User: The target is a nitroreductase from Actinomycetota, and the starting design is a 73-residue minibinder. How does it sit?

Target: MGSSKHPNATPETPMLIPGKVEDFLNKYFAPFANASAKKMPFFSVVKHVGRTSGKAYETPVSSFQKGNVLAIGLVHGKTNWAKNVLAAGEADVKLPKGKVVHITNPRIVPVRSNAPELPRQAQAMLKRSAVFAADIV

Starting design: MSKLEREVNKFLEEVLVKNLRKEYKKKGLDPNDEKAIKKDAKKILKELQKLFKEEGLEDYYAHIFIDWFLYNQ

Predicted starting complex, target first:
């Protein structure tokens, strides 16, 4: 589903990445070998089901936790994994150390919202992007 | 610098070293000149960090890189 265009940005979930930053990353890091992705020990994995296809997918993300609230920045807007979890109302998430948690009540926290219940990292991200939030049960 | 930021930087340096070795070979330079290649990699990382700071994004450094990387798979 990836594209050089970013169709997932909306006024409520704008793109965070400035063009200058994306151009720099594309210039120096775009020819990543697939093996390099396997060496990233610091991401979570959202397990989600396609809204139309019914197929299971796994999407790596960076997540933060405060209490029972899990938060993920929407740097590229409301992507397919986020749309899928919103439609399903629930999902499993594999945390970086391998623990699998179940989340419910998925929601989009709009850019510039005051959301003290979120992790500090997610609150900082709200200055420039929306955040996906959910409750760990 | 947070633990996650240190891990991301270590990963980025490794990727840059691999990419620069390929560029050295392509340009007829010594792809085994590890000192020169590591120096170039660290320079590129400093430029990236400076760009993040200029854009007001230093607090999002690791998260933006991870999301960009995964989005472009």
């Amino acid at each position: 589903m990836g594209s050089s265009k970013h169709p997932n940005a909306t006024p409520e979930t704008p793109m965070l990445i400035p063009g200058k930053v994306e151009d720099f990353l594309n210039k120096y890091f775009a020819p990543f070998a697939n093996a390099s992705a396997k060496k990233m020990p610091f991401f979570s994995v959202v397990k989600h089901v396609g809204r139309t296809s019914g197929k299971a997918y796994e999407t790596p993300v960076s997540s933060f936790q405060k209490g029972n609230v899990l938060a993920i920045g929407l740097v590229h807007g409301k992507t397919n994994w986020a749309k899928n979890v919103l439609a399903a109302g629930e999902a499993d998430v594999k945390l970086p150390k391998g623990k699998v948690v179940h989340i419910t009540n998925p929601r989009i926290v709009p850019v510039r919202s005051n959301a003290p219940e979120l992790p500090r990292q997610a609150q900082a991200m709200l200055k420039r992007s929306a955040v996906f939030a959910a409750d760990i049960v | 610098m947070s633990k996650l930021e240190r891990e991301v930087n270590k990963f980025l340096e490794e990727v840059l070293v691999k990419n620069l070795r390929k560029e050295y070979k392509k340009k007829g330079l010594d792809p085994n000149d590890e000192k020169a290649i590591k120096k170039d990699a660290k320079k590129i990382l400093k430029e990236l960090q400076k760009l993040f700071k200029e854009e007001g994004l230093e607090d999002y450094y690791a998260h933006i890189f991870i999301d960009w990387f995964l989005y472009n798979q």

Model: Nothing here is measured: the structures are predicted, and each outcome is judged by a computed interface score.

The binder uses three helices. Helix 1 runs along target F29, F32, M40 and F42, while helix 2 covers target V21, F24 and Y28. The following loop sets Y60 against target A124 and M125. On helix 3, W68 lies among target L25, N26 and F29, and D67 hydrogen-bonds to target H76.

User: What does the first round's edit, H63→F on binder helix 3, do?

Model: Predicted affinity increases, and the edit enters the parent sequence, on which the next round builds. Histidine touches target F64; phenylalanine also reaches Q121 and M125. A nonpolar ring probably suits this largely greasy patch better.

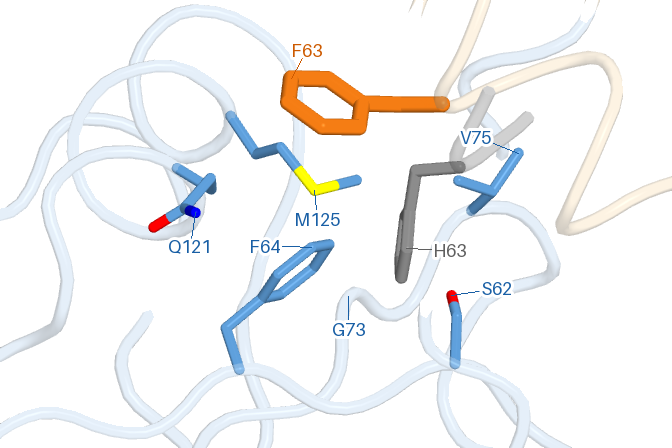
H63→F, with the old side chain gray, the new one orange, and target residues including F64, Q121 and M125 blue. Here and below, any dashes link polar atoms that lie close in one sampled model; a bond that most other predictions lack is treated as absent in the text.

User: And F69→Y, on the same helix?

Model: The modelled interface deteriorates, so F69 stays. Tyrosine keeps target F32, A37 and M40 but loses A35 and S36. Its added hydroxyl may be hard to accommodate.

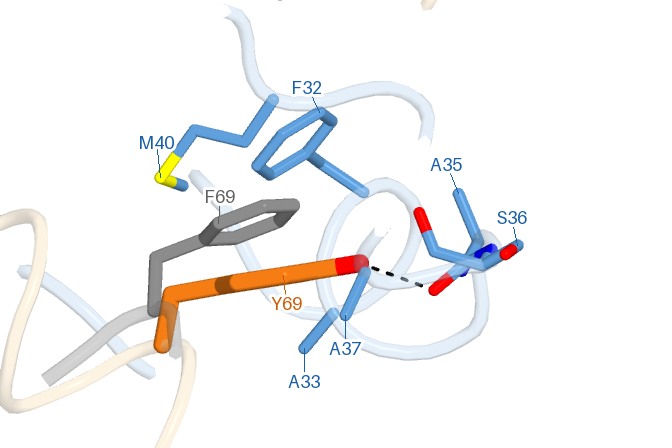
F69→Y beside target F32, S36, A37 and M40.

User: What about K18→R on helix 1?

Model: The score is essentially unchanged, and K18 remains. Lysine only grazes target N34, and arginine grazes N34 and A35, so this swap of positive residues seems too peripheral to matter.

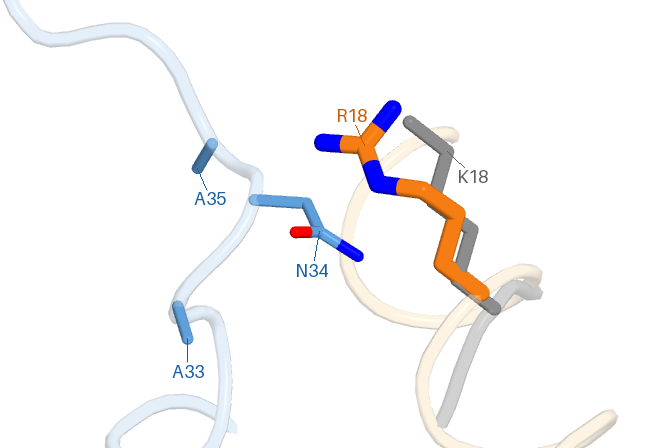
K18→R near target A33, N34 and A35.

User: How does L48→H on helix 2 fare?

Model: It is a predicted loss and is dropped. Leucine rests against target F24, L25 and F29, whereas histidine misses F29. A polar ring is probably a poor match for this hydrophobic cluster.

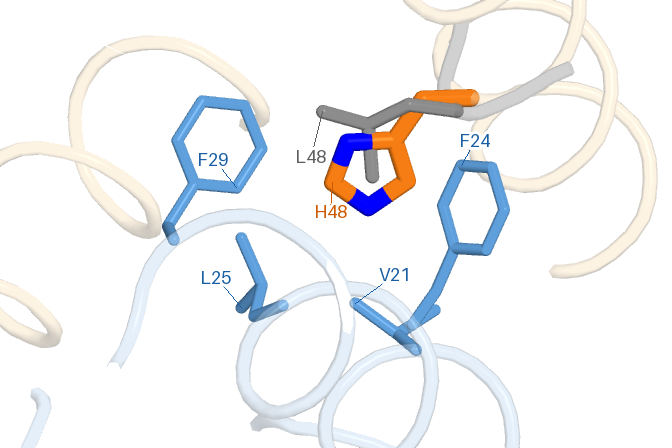
L48→H among target F24, L25 and F29.

User: And L4→Y, near the start of helix 1?

Model: Predicted affinity holds about level, so the parent sequence keeps L4. Leucine contacts target P41 and F42; tyrosine keeps F42 and trades P41 for F64. There appears to be room for a larger residue, but no advantage.

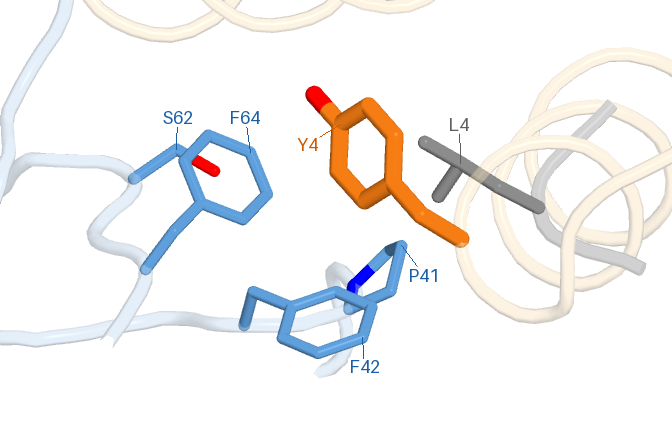
L4→Y with target P41, F42 and F64.

User: What happens with L16→A on helix 1 together with E47→R on helix 2?

Model: The modelled interface improves greatly, and both edits are carried forward. At binder position 16, alanine keeps target F29 but gives up Y28. At 47, where glutamate touches only target F24, arginine also lies against Y28 and hydrogen-bonds to it. Binder I44 and L45 gain contact with target F29. Trimming the leucine may let helix 2 settle closer, but neither edit can be credited alone.

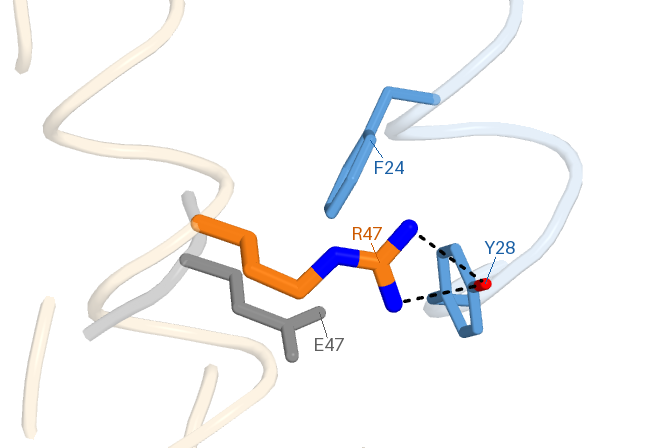
E47→R beside target F24 and Y28.

User: What about Y71→R, at the end of helix 3?

Model: It is inferior by the score, so Y71 stays. Arginine retains target V75 and H76, adding I17 and a salt bridge with E22. However, the backbone hydrogen bond with target K78 disappears, as does the bond from binder D67 to target H76. The new charge pair apparently does not compensate.

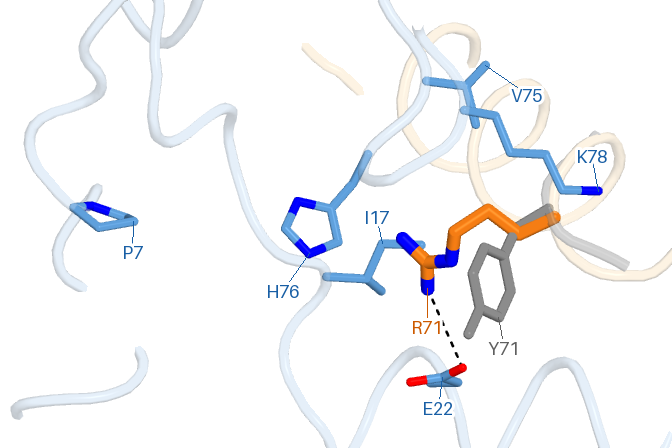
Y71→R among target I17, E22, V75, H76 and K78.

User: And I64→R with L70→M, both on helix 3?

Model: Predicted affinity decreases sharply, and neither is kept. Arginine holds target I17 but loses L16. Leucine at 70 fits against target F43, P60, V61 and V75, while methionine merely brushes P60 and V61. Charge in a nonpolar spot, the loosened fit, or both could be responsible.

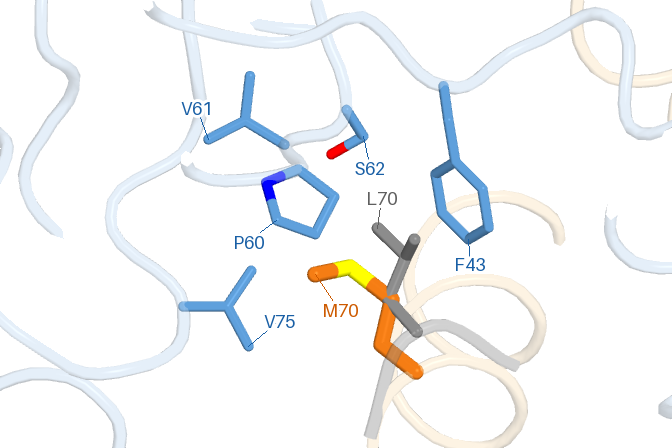
L70→M near target F43, P60, V61 and V75.

User: How about F52→D on helix 2 with Y60→I in the loop?

Model: The pair brings a large predicted loss and is discarded. Aspartate scarcely reaches target V21, which phenylalanine covers. Isoleucine keeps target L16 and M125 but lacks tyrosine's contact with R128 and its hydrogen bond to the M125 backbone. Either aromatic residue may matter; this round cannot separate them.

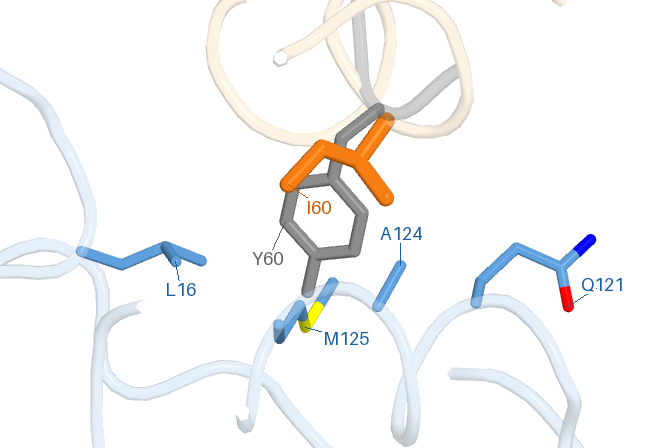
Y60→I near target L16, A124 and M125, with the old binder laid onto the new pose.

User: What does F63→H, restoring the original residue, do?

Model: The modelled interface deteriorates badly, so F63 stays. In this parent sequence, phenylalanine meets target Q121, A124 and M125, while histidine meets F64 and M125. Binder Y60 also shifts its hydrogen bond from the backbone of target M125 to that of A124. As in the first round, the nonpolar ring seems the better fit.

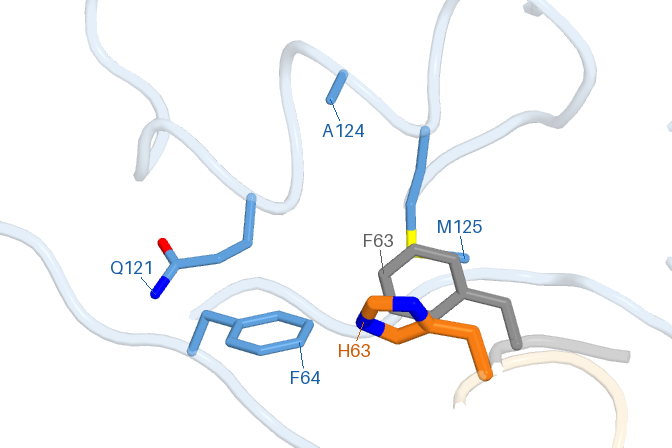
F63→H among target F64, Q121, A124 and M125.

User: And E55→L on helix 2 with D67→M on helix 3?

Model: That design is far inferior by the score and is set aside. Both residues at binder position 55 touch target P18. Methionine at 67 replaces the hydrogen bond to target H76 with nonpolar contacts to I17 and V75, and binder F63 loses target Q121 and A124. The missing bond is a plausible cause, though neither edit is tested alone.

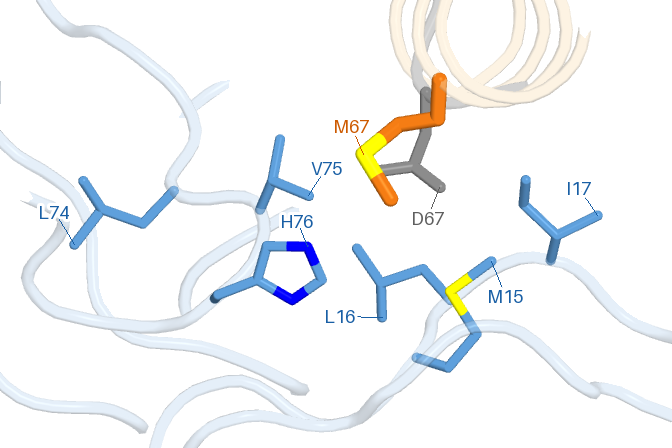
D67→M beside target I17, V75 and H76.

User: What about F69→R?

Model: Predicted affinity decreases steeply, and F69 is retained. Phenylalanine now nestles against target F32, A37 and F43, whereas arginine only skims A33 and A35. Together with the tyrosine result, this suggests a site that prefers a wholly nonpolar ring.

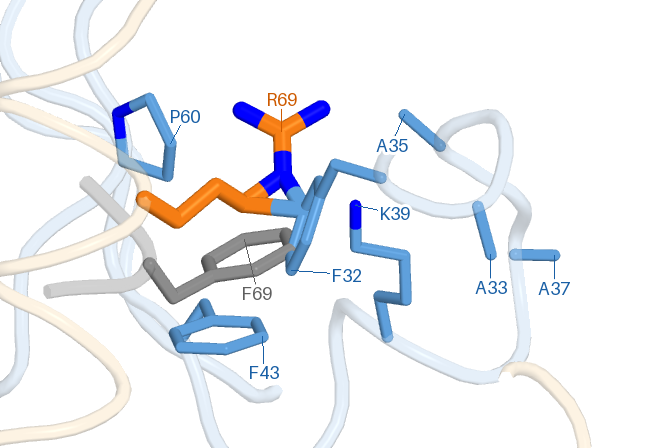
F69→R with target F32, A33, A35, A37 and F43.

User: How does L4→V fare?

Model: It gives a large predicted loss, so L4 stays. Leucine spans target F42 and F64, but valine hardly reaches F42, and binder F63 and F69 lose contacts too. Since tyrosine is tolerated in an earlier round, reach may be what counts.

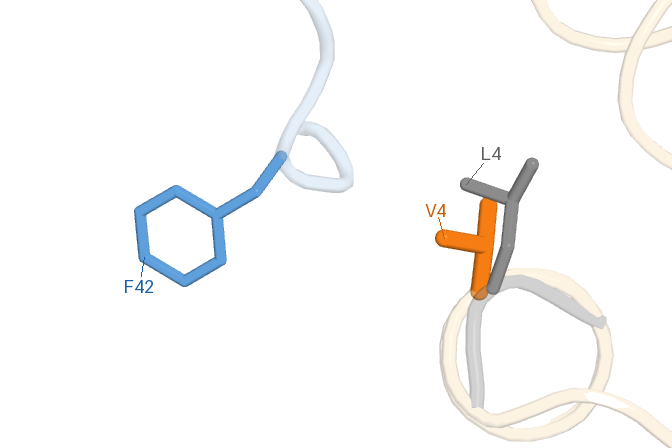
L4→V near target F42, with the old binder laid onto the new pose.

User: And E7→M on helix 1?

Model: This edit is superior by the score and joins the parent sequence. Both residues touch target P41, so the contacts do not explain the gain. An uncharged side chain may simply suit the proline's surface better.

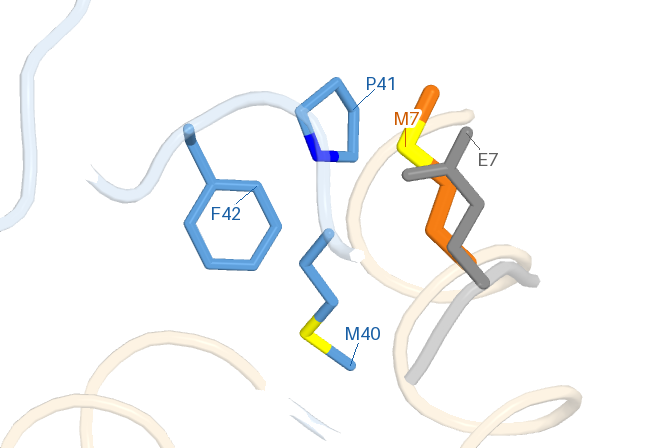
E7→M beside target M40, P41 and F42.

User: What does L70→V do?

Model: The modelled interface deteriorates markedly, and L70 remains. Valine keeps target F43 and P60 but loses leucine's contacts with V61, S62 and V75. Methionine also fits loosely here, so leucine's combination of length and branching probably matters.

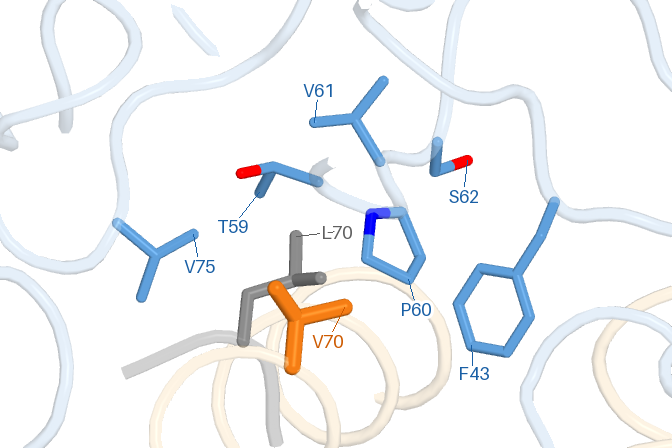
L70→V among target F43, P60, V61, S62 and V75.

User: What about Y71→A?

Model: Predicted affinity decreases greatly, so the edit is dropped. In the current parent sequence, tyrosine lies against target H6, V75, H76 and K78, with a hydrogen bond to N8 and a backbone one with K78. Alanine leaves only a faint touch on H76, presumably being too small to span the site.

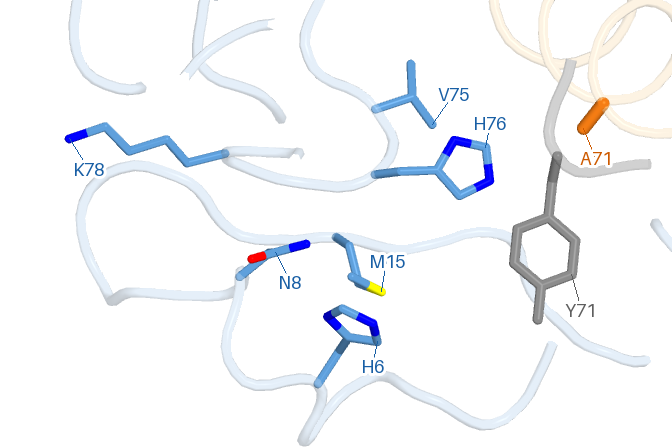
Y71→A with target H6, N8, V75, H76 and K78.

User: And Y71→K?

Model: It is a large predicted loss, and Y71 stays. Lysine forms a salt bridge with target E22 but gives up tyrosine's contacts. Arginine, which keeps V75 and H76, costs less against its own parent sequence, suggesting that a broad, flat side chain is worth more here than charge.

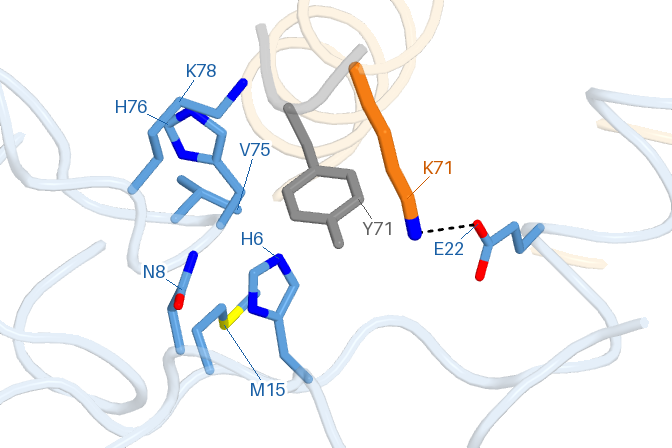
Y71→K with target H6, N8, E22, V75 and H76.

User: Which design comes out best?

Model: The one carrying E7→M, L16→A, E47→R and H63→F. It is far superior to the start by the score, and its interface is predicted with confidence.

Final design: MSKLERMVNKFLEEVAVKNLRKEYKKKGLDPNDEKAIKKDAKKILKRLQKLFKEEGLEDYYAFIFIDWFLYNQ

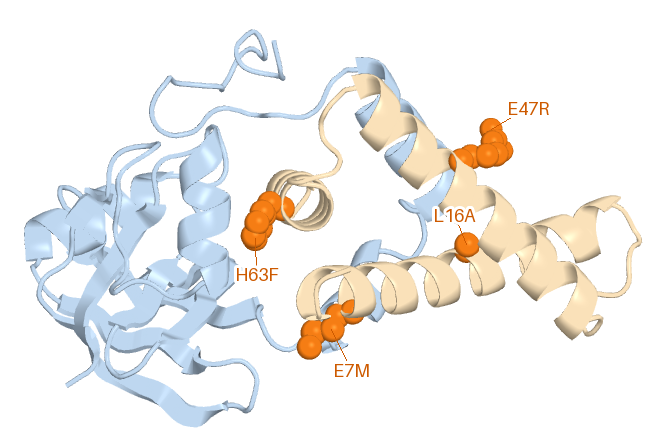
The final complex, with the target pale blue, the binder pale orange and the side chains that differ from the start as orange spheres.

User: What does this target want from a binder?

Model: The predictions favor well-fitted nonpolar side chains supported by a few hydrogen bonds. Binder helix 3 carries much of the interface: phenylalanine at 63 against target M125, phenylalanine at 69 by target A37 and F43, leucine at 70 over target P60 and V61, and tyrosine at 71 by target H6 and H76. Binder W68 also makes broad contact, though no edit tests it.

Elsewhere on the binder, they favor at least leucine's reach at 4, methionine over glutamate at 7, leucine at 48, and A16 paired with R47 near target Y28. Keeping binder F52, E55, Y60, I64 and D67 looks prudent, although that evidence comes only from paired edits.

They disfavor shortening the leucines at 4 and 70, adding polarity at 48, 63 or 69, and exchanging the ring at 71 for a small or positive residue, even when a salt bridge results.